Editing a nanobody against a Salinivibrio four helix bundle protein

The target is a four helix bundle protein from Salinivibrio, possibly one domain of a longer chain. Its site is a helical surface that mixes hydrophobic side chains with polar and charged ones.

Target sequence: MRFKKLKVWQSACRLSCDIYKTMRTCNDYGFKDQITRSGLSIPSNIAEGEERESVKDQLRFLNIAKSSTAELITQIYIGIEIGYIEKTAGLSWINDAETIAASIGRLSKTKQTRINEDPADYMHPDN

Starting nanobody: QVQLQESGGGLVQAGGSLRLSCAASGNTFSKSLMGWYRQAPGKEREFVAAITTLGFTVYADSVKGRFTISRDNAKNTVYLQMNSLKPEDTAVYYCASTNNGYWGQGTQVTVSS

Predicted complex (target, then binder):
Amino acid sequence: MRFKKLKVWQSACRLSCDIYKTMRTCNDYGFKDQITRSGLSIPSNIAEGEERESVKDQLRFLNIAKSSTAELITQIYIGIEIGYIEKTAGLSWINDAETIAASIGRLSKTKQTRINEDPADYMHPDN
Amino acid sequence: QVQLQESGGGLVQAGGSLRLSCAASGNTFSKSLMGWYRQAPGKEREFVAAITTLGFTVYADSVKGRFTISRDNAKNTVYLQMNSLKPEDTAVYYCASTNNGYWGQGTQVTVSS
């Protein structure tokens, strides 16, 4: 599977796992459910996009993954402010999410510059 | 790999202002989570403020509304603007790249009543 070699996918998986482990003790199940879903959505959409035939579909899933980083950042910020997430741990996650969003943007730009149409010869970017 | 140098500390009267600077060397500043910590004599080092690579900020409750962290990625510099200073803000202030474990040597801030 090509997506397993993407550093952005590996980083997104690590972030999602960290959020799940930390939120295990959270008693606000609504907040826990929302933030873990947002974190999981990032690597899931990266992987699904990589398995799509058309570059247009690949870009659509990457856009969903990037939007999920913004959603996650918002939820982490709120979690910090309401005391569910320790400030320095939450900031580290926000910084990781920002890095992931930038990497998704670079991957999307690489795919955008390919000449191939649907179904496109997808070439794995160096990231 | 990253060297951090604080400056801008000093003696100031209560209610006054200071601006701390932290110059970073190294190629990874623009990707670094940067922060300020402080340590008063006989106390543990405590979190003051931090700023992410894209400028998201978080503050300790004790300084929120009075301190502002900012960064200039072109100059590899992070700043802490400290307003409405109180004697309890007296401490050595450390700049840190906490996701990489790098710390500056610290700069003394003394707030007189």

All structures and effects described here are computed, not measured. Numbering is sequential along each chain, not by an antibody scheme. Edits are always in the nanobody, and each variant is built on and compared with the working design, the best so far.

The first variant is p.Ala50Asp + p.Leu54Gln, both in the CDR2 loop. Ala50 rests against target Leu91, while Leu54 lies along target Glu98 and hydrogen bonds to it through the backbone. By the model, binding becomes far less likely, and no reliable pose emerges. Placing a charge against leucine may be costly.

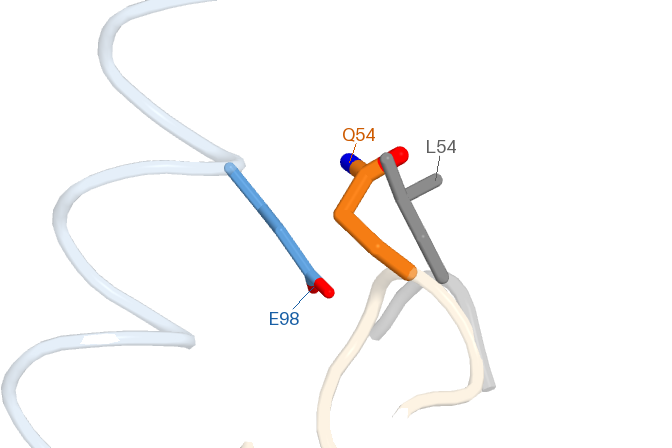
Close-up of p.Leu54Gln with target Glu98, showing the old side chain in gray, the new in orange and the target in blue. In every panel, a dashed line is a polar contact in that particular model; the description keeps to bonds found in a majority of the models.

In p.Lys31His + p.Ala50Leu, the CDR1 lysine being replaced only grazes target Asn95, and the alanine meets target Leu91. The pair is expected to hurt badly. With no dependable pose to inspect, crowding by the larger leucine is only a guess.

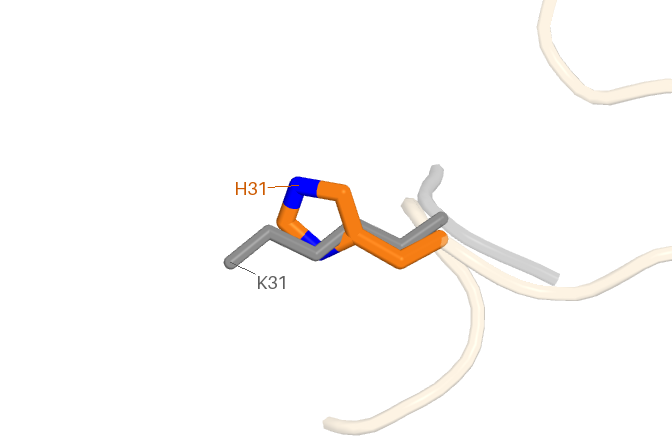
Close-up of p.Lys31His, with no target residue near enough to draw.

Next is p.Thr53Ala + p.Asn99Thr. Thr53 in CDR2 hydrogen bonds to target Asn95 through both backbone and side chain, and Asn99 in CDR3 brushes the same residue. The predicted chance of binding is about unchanged, so the working design stays. Ala53 keeps the backbone bond and the new threonine still brushes Asn95, suggesting that the hydroxyl at 53 is dispensable here.

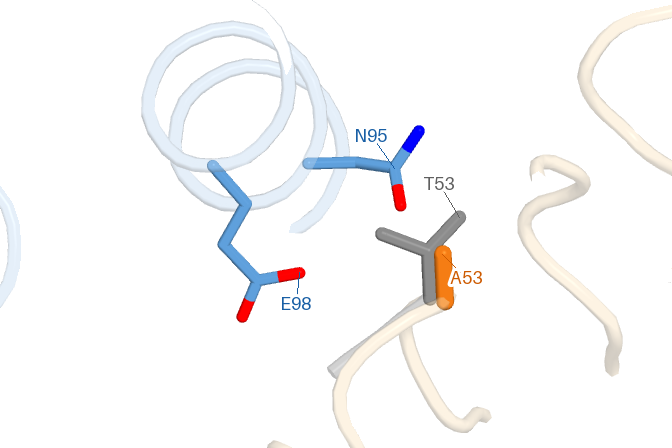
Close-up of p.Thr53Ala with target Asn95 and Glu98.

The variant p.Leu54Lys + p.Phe56Thr replaces the leucine beside target Glu98 and a CDR2 ring that sits against target Tyr77 and Ile94. It is far less likely to bind, by the model, which cannot place it confidently. Lysine could in principle pair with glutamate, but threonine probably covers the hydrophobic patch poorly.

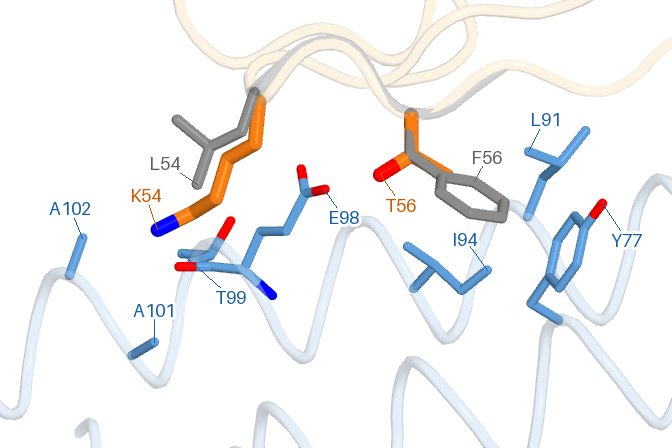
Close-up of p.Leu54Lys + p.Phe56Thr with target residues including Tyr77, Ile94 and Glu98.

With p.Leu33Val + p.Leu54Phe, the edits fall on the CDR1 leucine that contacts target Leu91, Ser92 and Asn95, and on the neighbor of target Glu98. This is expected to hurt greatly, leaving the pose uncertain. Both new residues are hydrophobic, so shape may be the problem.

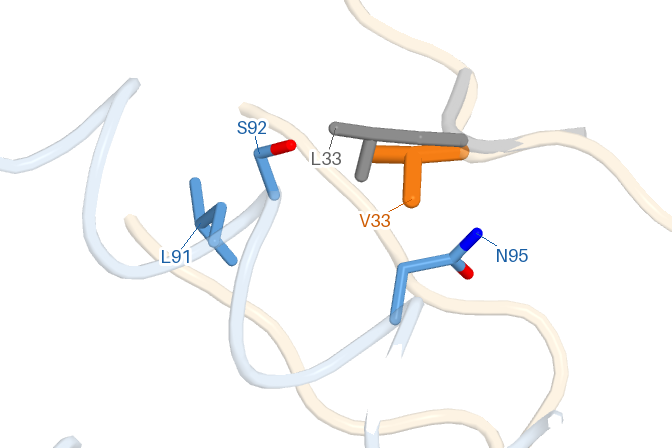
Close-up of p.Leu33Val with target Leu91, Ser92 and Asn95.

The pair p.Thr53Gln + p.Leu54Asp alters the residues bonded to target Asn95 and Glu98. The model rates binding much less likely and settles on no clear pose. Aspartate could repel Glu98, and glutamine may be too long for its place.

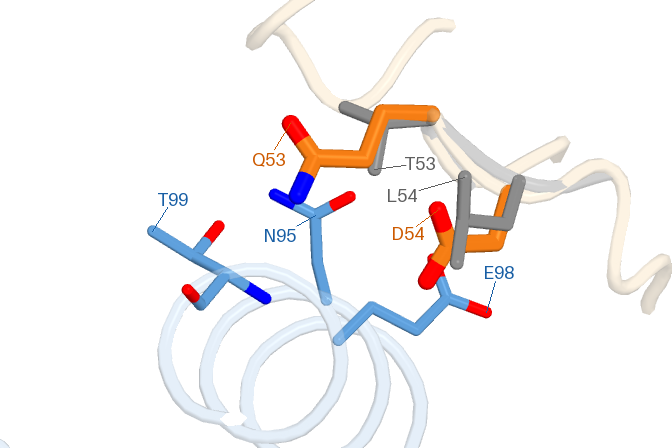
Close-up of p.Thr53Gln + p.Leu54Asp with target Asn95, Glu98 and Thr99.

In p.Leu54Gly + p.Thr57Leu, the leucine along target Glu98 changes together with a CDR2 threonine that has no consistent target contact. The variant is expected to help and becomes the working design. Gly54 keeps the backbone bond to Glu98, while Leu57 makes no lasting contact. Glycine's flexibility may let the loop settle better, though the two edits cannot be separated.

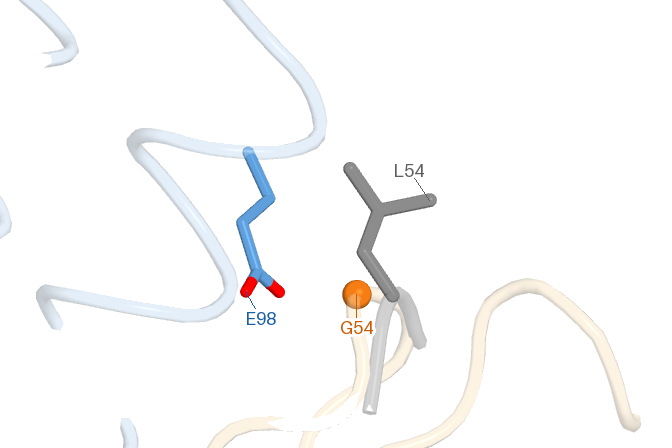
Close-up of p.Leu54Gly with target Glu98.

Then comes p.Leu33Lys + p.Tyr59Phe. Leu33 lies on target Leu91, Ser92 and Asn95, and the backbone of Tyr59 in CDR2 bonds to target Lys87. Binding is far less likely, by the model, with no trustworthy pose. Phenylalanine can offer the same backbone bond, so a buried charge at 33 is the likelier cause.

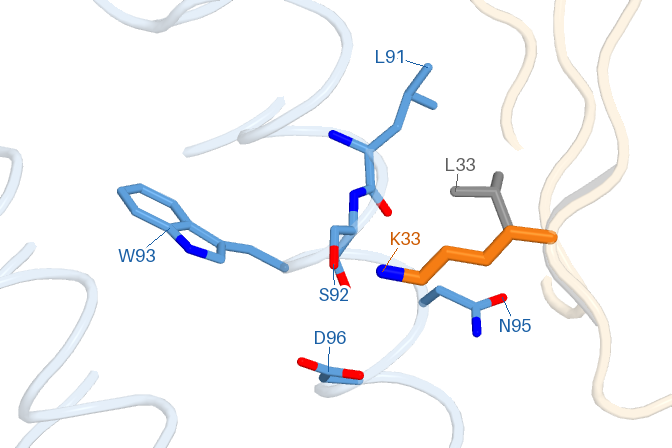
Close-up of p.Leu33Lys with target residues including Leu91, Ser92 and Asn95.

The edits p.Gly54Ser + p.Phe56Tyr affect the glycine bonded to target Glu98 and the ring now nestled against target Ile73, Tyr77 and Ile94. Together they are expected to hurt severely, and the pose becomes unreliable. Serine may restrict the loop, or tyrosine's hydroxyl may fit the hydrophobic patch poorly.

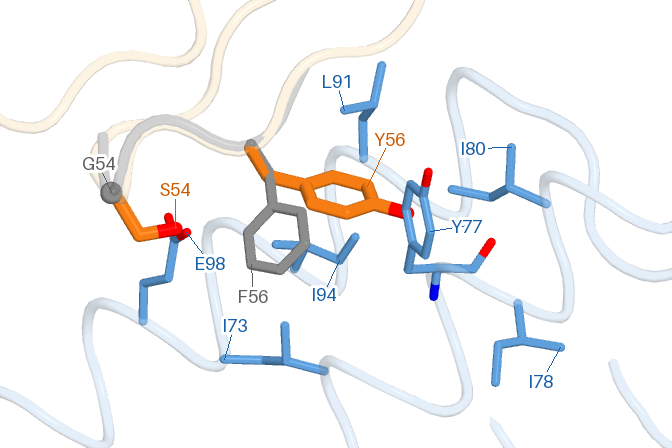
Close-up of p.Gly54Ser + p.Phe56Tyr with target residues including Ile73, Tyr77, Ile94 and Glu98.

In p.Leu33His + p.Thr53Ile, the leucine on target Leu91, Ser92 and Asn95 goes, as does a threonine now bonded to target Asn95 and Glu98. The model finds binding far less likely and offers no firm pose. Histidine may not match leucine's fit, and isoleucine puts nonpolar bulk among polar partners.

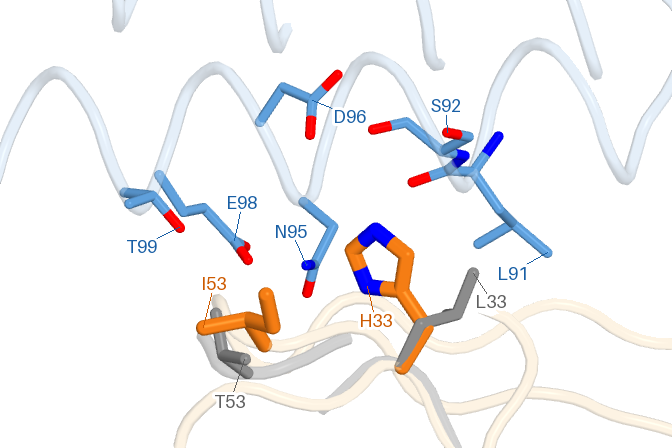
Close-up of p.Leu33His + p.Thr53Ile with target residues including Leu91, Asn95 and Glu98.

The variant p.Val58Ala + p.Tyr59Ala shortens two CDR2 residues. Val58 touches target Lys87 and Leu91, and Tyr59 makes its backbone bond to Lys87. This is expected to help greatly, and it becomes the working design. The alanines keep those contacts, and the nanobody's framework Phe47 now also reaches Lys87. Less bulk may allow a closer approach.

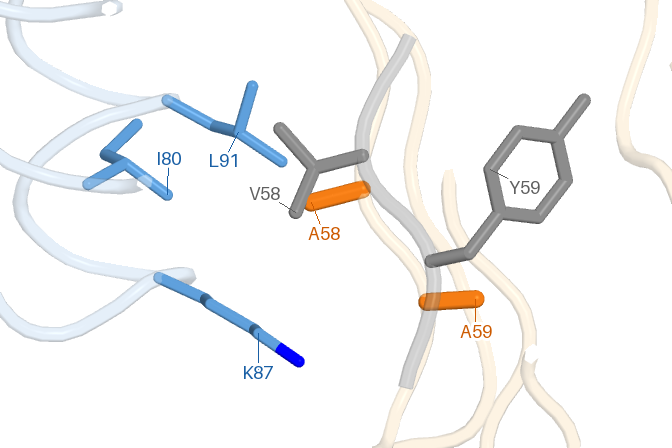
Close-up of p.Val58Ala + p.Tyr59Ala with target Ile80, Lys87 and Leu91.

With p.Ala50Glu + p.Ala58Met, one alanine that now only skims target Leu91 is replaced along with another resting on target Lys87 and Leu91. By the model, the result is less likely to bind. Glu50 grazes target Thr88 and Leu91, and Met58 extends to target Tyr77 and Ile80. Despite these and other gains, the nanobody's Phe47 loses Lys87, Thr52 loses Leu91, Thr53 loses a bond to Glu98, and Lys64 nears the like charge of Lys87. The added bulk probably shifts the fit.

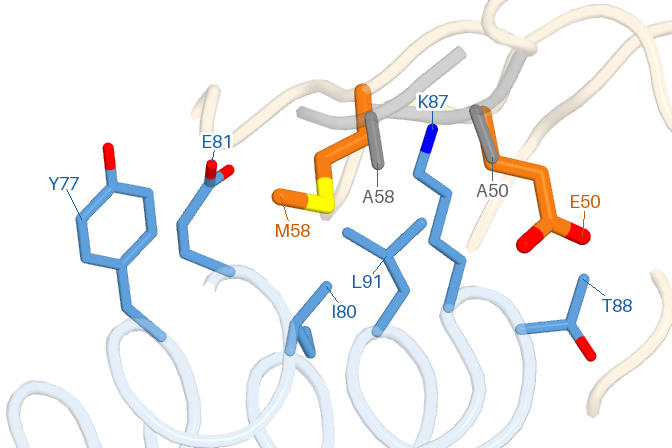
Close-up of p.Ala50Glu + p.Ala58Met with target residues including Tyr77, Ile80, Lys87 and Leu91.

Next, p.Gly54Asp + p.Leu57Ile changes the glycine bonded to target Glu98 and a leucine now lightly touching target Leu91. A large drop in the chance of binding is predicted, with no convincing pose. Lost flexibility at 54 or repulsion from Glu98 could contribute.

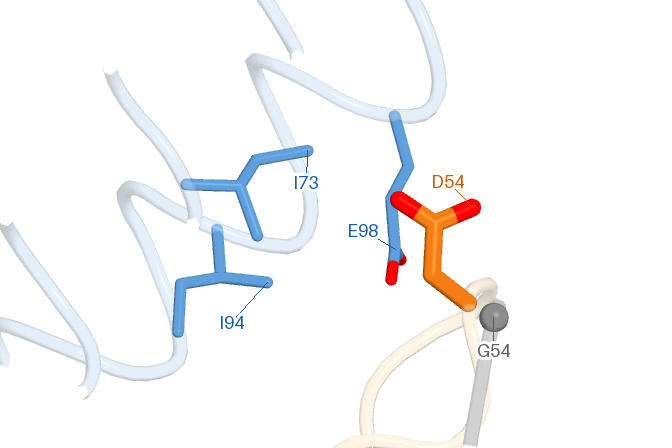
Close-up of p.Gly54Asp with target Ile73, Ile94 and Glu98.

In p.Ala50Ser + p.Thr53Pro, the old alanine skims target Leu91, and the threonine bonds to target Asn95 and Glu98 through backbone and side chain. The combination is expected to hurt badly and yields no secure pose. Proline lacks a backbone NH and constrains the loop, which could disrupt those bonds.

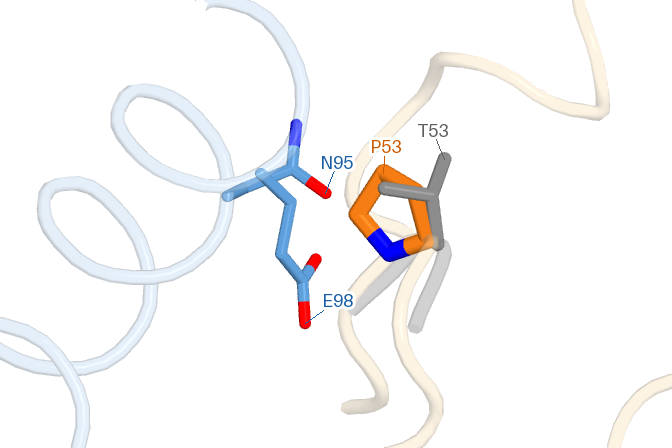
Close-up of p.Thr53Pro with target Asn95 and Glu98.

The pair p.Thr28Ile + p.Asn100Arg replaces residues in CDR1 and CDR3 that have no regular contact with the target. It is more likely to bind, by the model, and is carried forward. Neither new residue makes a steady contact, and the nanobody's Thr53 loses its side-chain bond to target Glu98, so the contacts do not explain the gain.

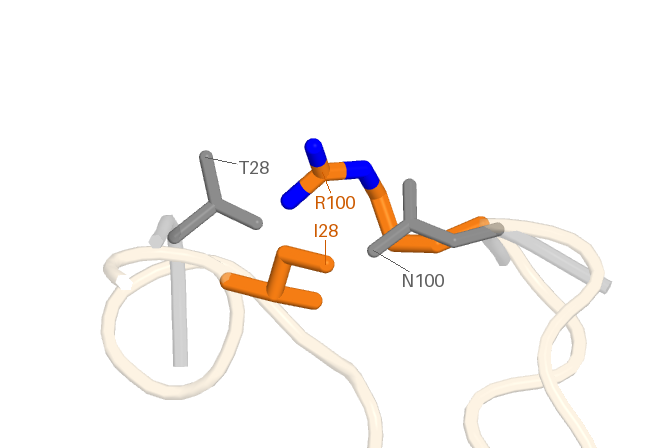
Close-up of p.Thr28Ile + p.Asn100Arg, with no target residue near enough to draw.

The variant p.Leu33Arg + p.Leu57Ile swaps the leucine on target Leu91, Ser92 and Asn95 and the one at the edge of Leu91. Modelled binding becomes far less likely, and the pose is unresolved. Arginine may be too long and polar for position 33, although Ile57 has also appeared in another poor variant.

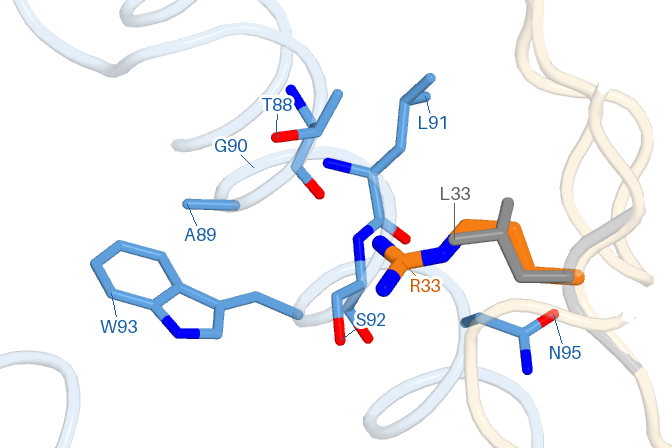
Close-up of p.Leu33Arg with target residues including Leu91, Ser92 and Asn95.

In p.Thr52Ser + p.Thr53Ser, each threonine loses a methyl group. Thr52 in CDR2 presses on target Leu91, Ile94 and Asn95 and bonds to Glu98, while Thr53 bonds to Asn95 and Glu98. The change is expected to hurt. Both serines still hydrogen bond, but Ser52 no longer reaches Leu91 or Ile94, so the missing methyl at 52 is a plausible cause.

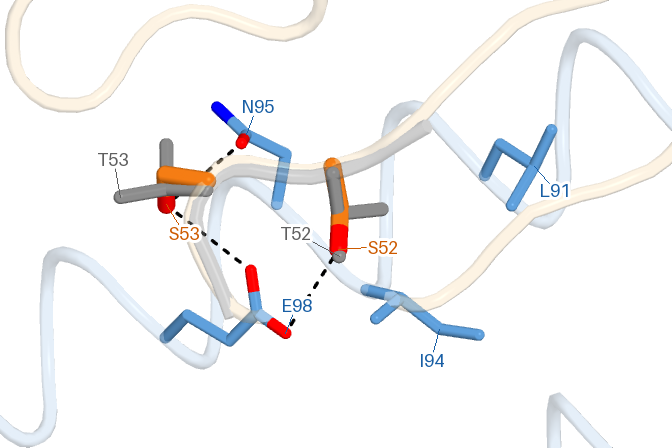
Close-up of p.Thr52Ser + p.Thr53Ser with target Leu91, Ile94, Asn95 and Glu98.

The edits p.Thr52Ile + p.Leu57Phe replace the threonine that meets target Leu91, Ile94, Asn95 and Glu98, and the leucine that brushes Leu91. By the model, binding is much less likely, with no credible pose. Isoleucine cannot make threonine's side-chain bond to Glu98, though the larger ring at 57 may share the blame.

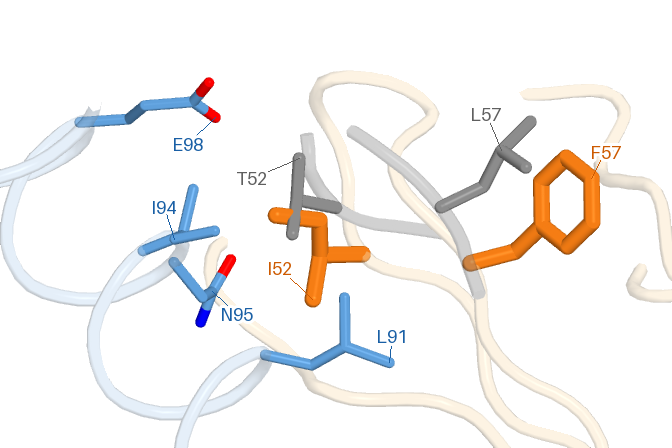
Close-up of p.Thr52Ile + p.Leu57Phe with target Leu91, Ile94, Asn95 and Glu98.

The best design overall carries p.Thr28Ile + p.Leu54Gly + p.Thr57Leu + p.Val58Ala + p.Tyr59Ala + p.Asn100Arg. It is far more likely to bind than the start, by the model, and its predicted interface is confident.

Final nanobody: QVQLQESGGGLVQAGGSLRLSCAASGNIFSKSLMGWYRQAPGKEREFVAAITTGGFLAAADSVKGRFTISRDNAKNTVYLQMNSLKPEDTAVYYCASTNRGYWGQGTQVTVSS

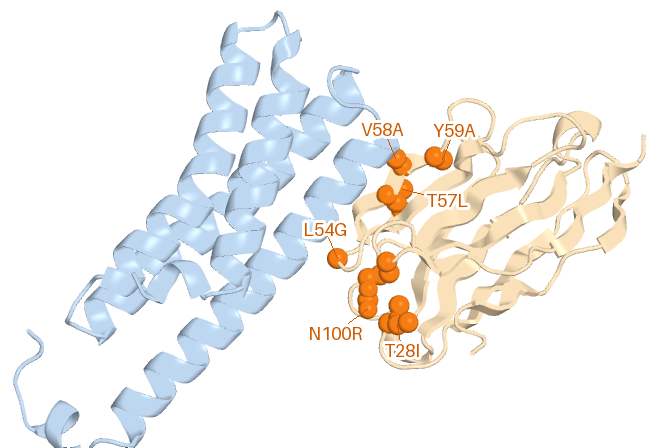
The final complex, with the target in pale blue, the nanobody in pale orange and the changed side chains as orange spheres.

For this target, the predictions favor hydrophobic cover from the nanobody's Leu33 on target Leu91 and from Phe56 on target Ile73, Tyr77 and Ile94. Nanobody Thr52 supplies both a methyl for packing and a hydroxyl for target Glu98. A small residue at 53 and glycine at 54 suit the backbone bonds to target Asn95 and Glu98. Around target Lys87, the model favors alanines at 58 and 59, packing from Phe47 and a salt bridge from framework Asp61.

The predictions argue against replacing Leu33, Thr52 or Phe56, enlarging Ala50 or Ala58, putting bulk or proline at 53, and giving up glycine at 54. Because every edit came paired with another, these preferences remain inferences.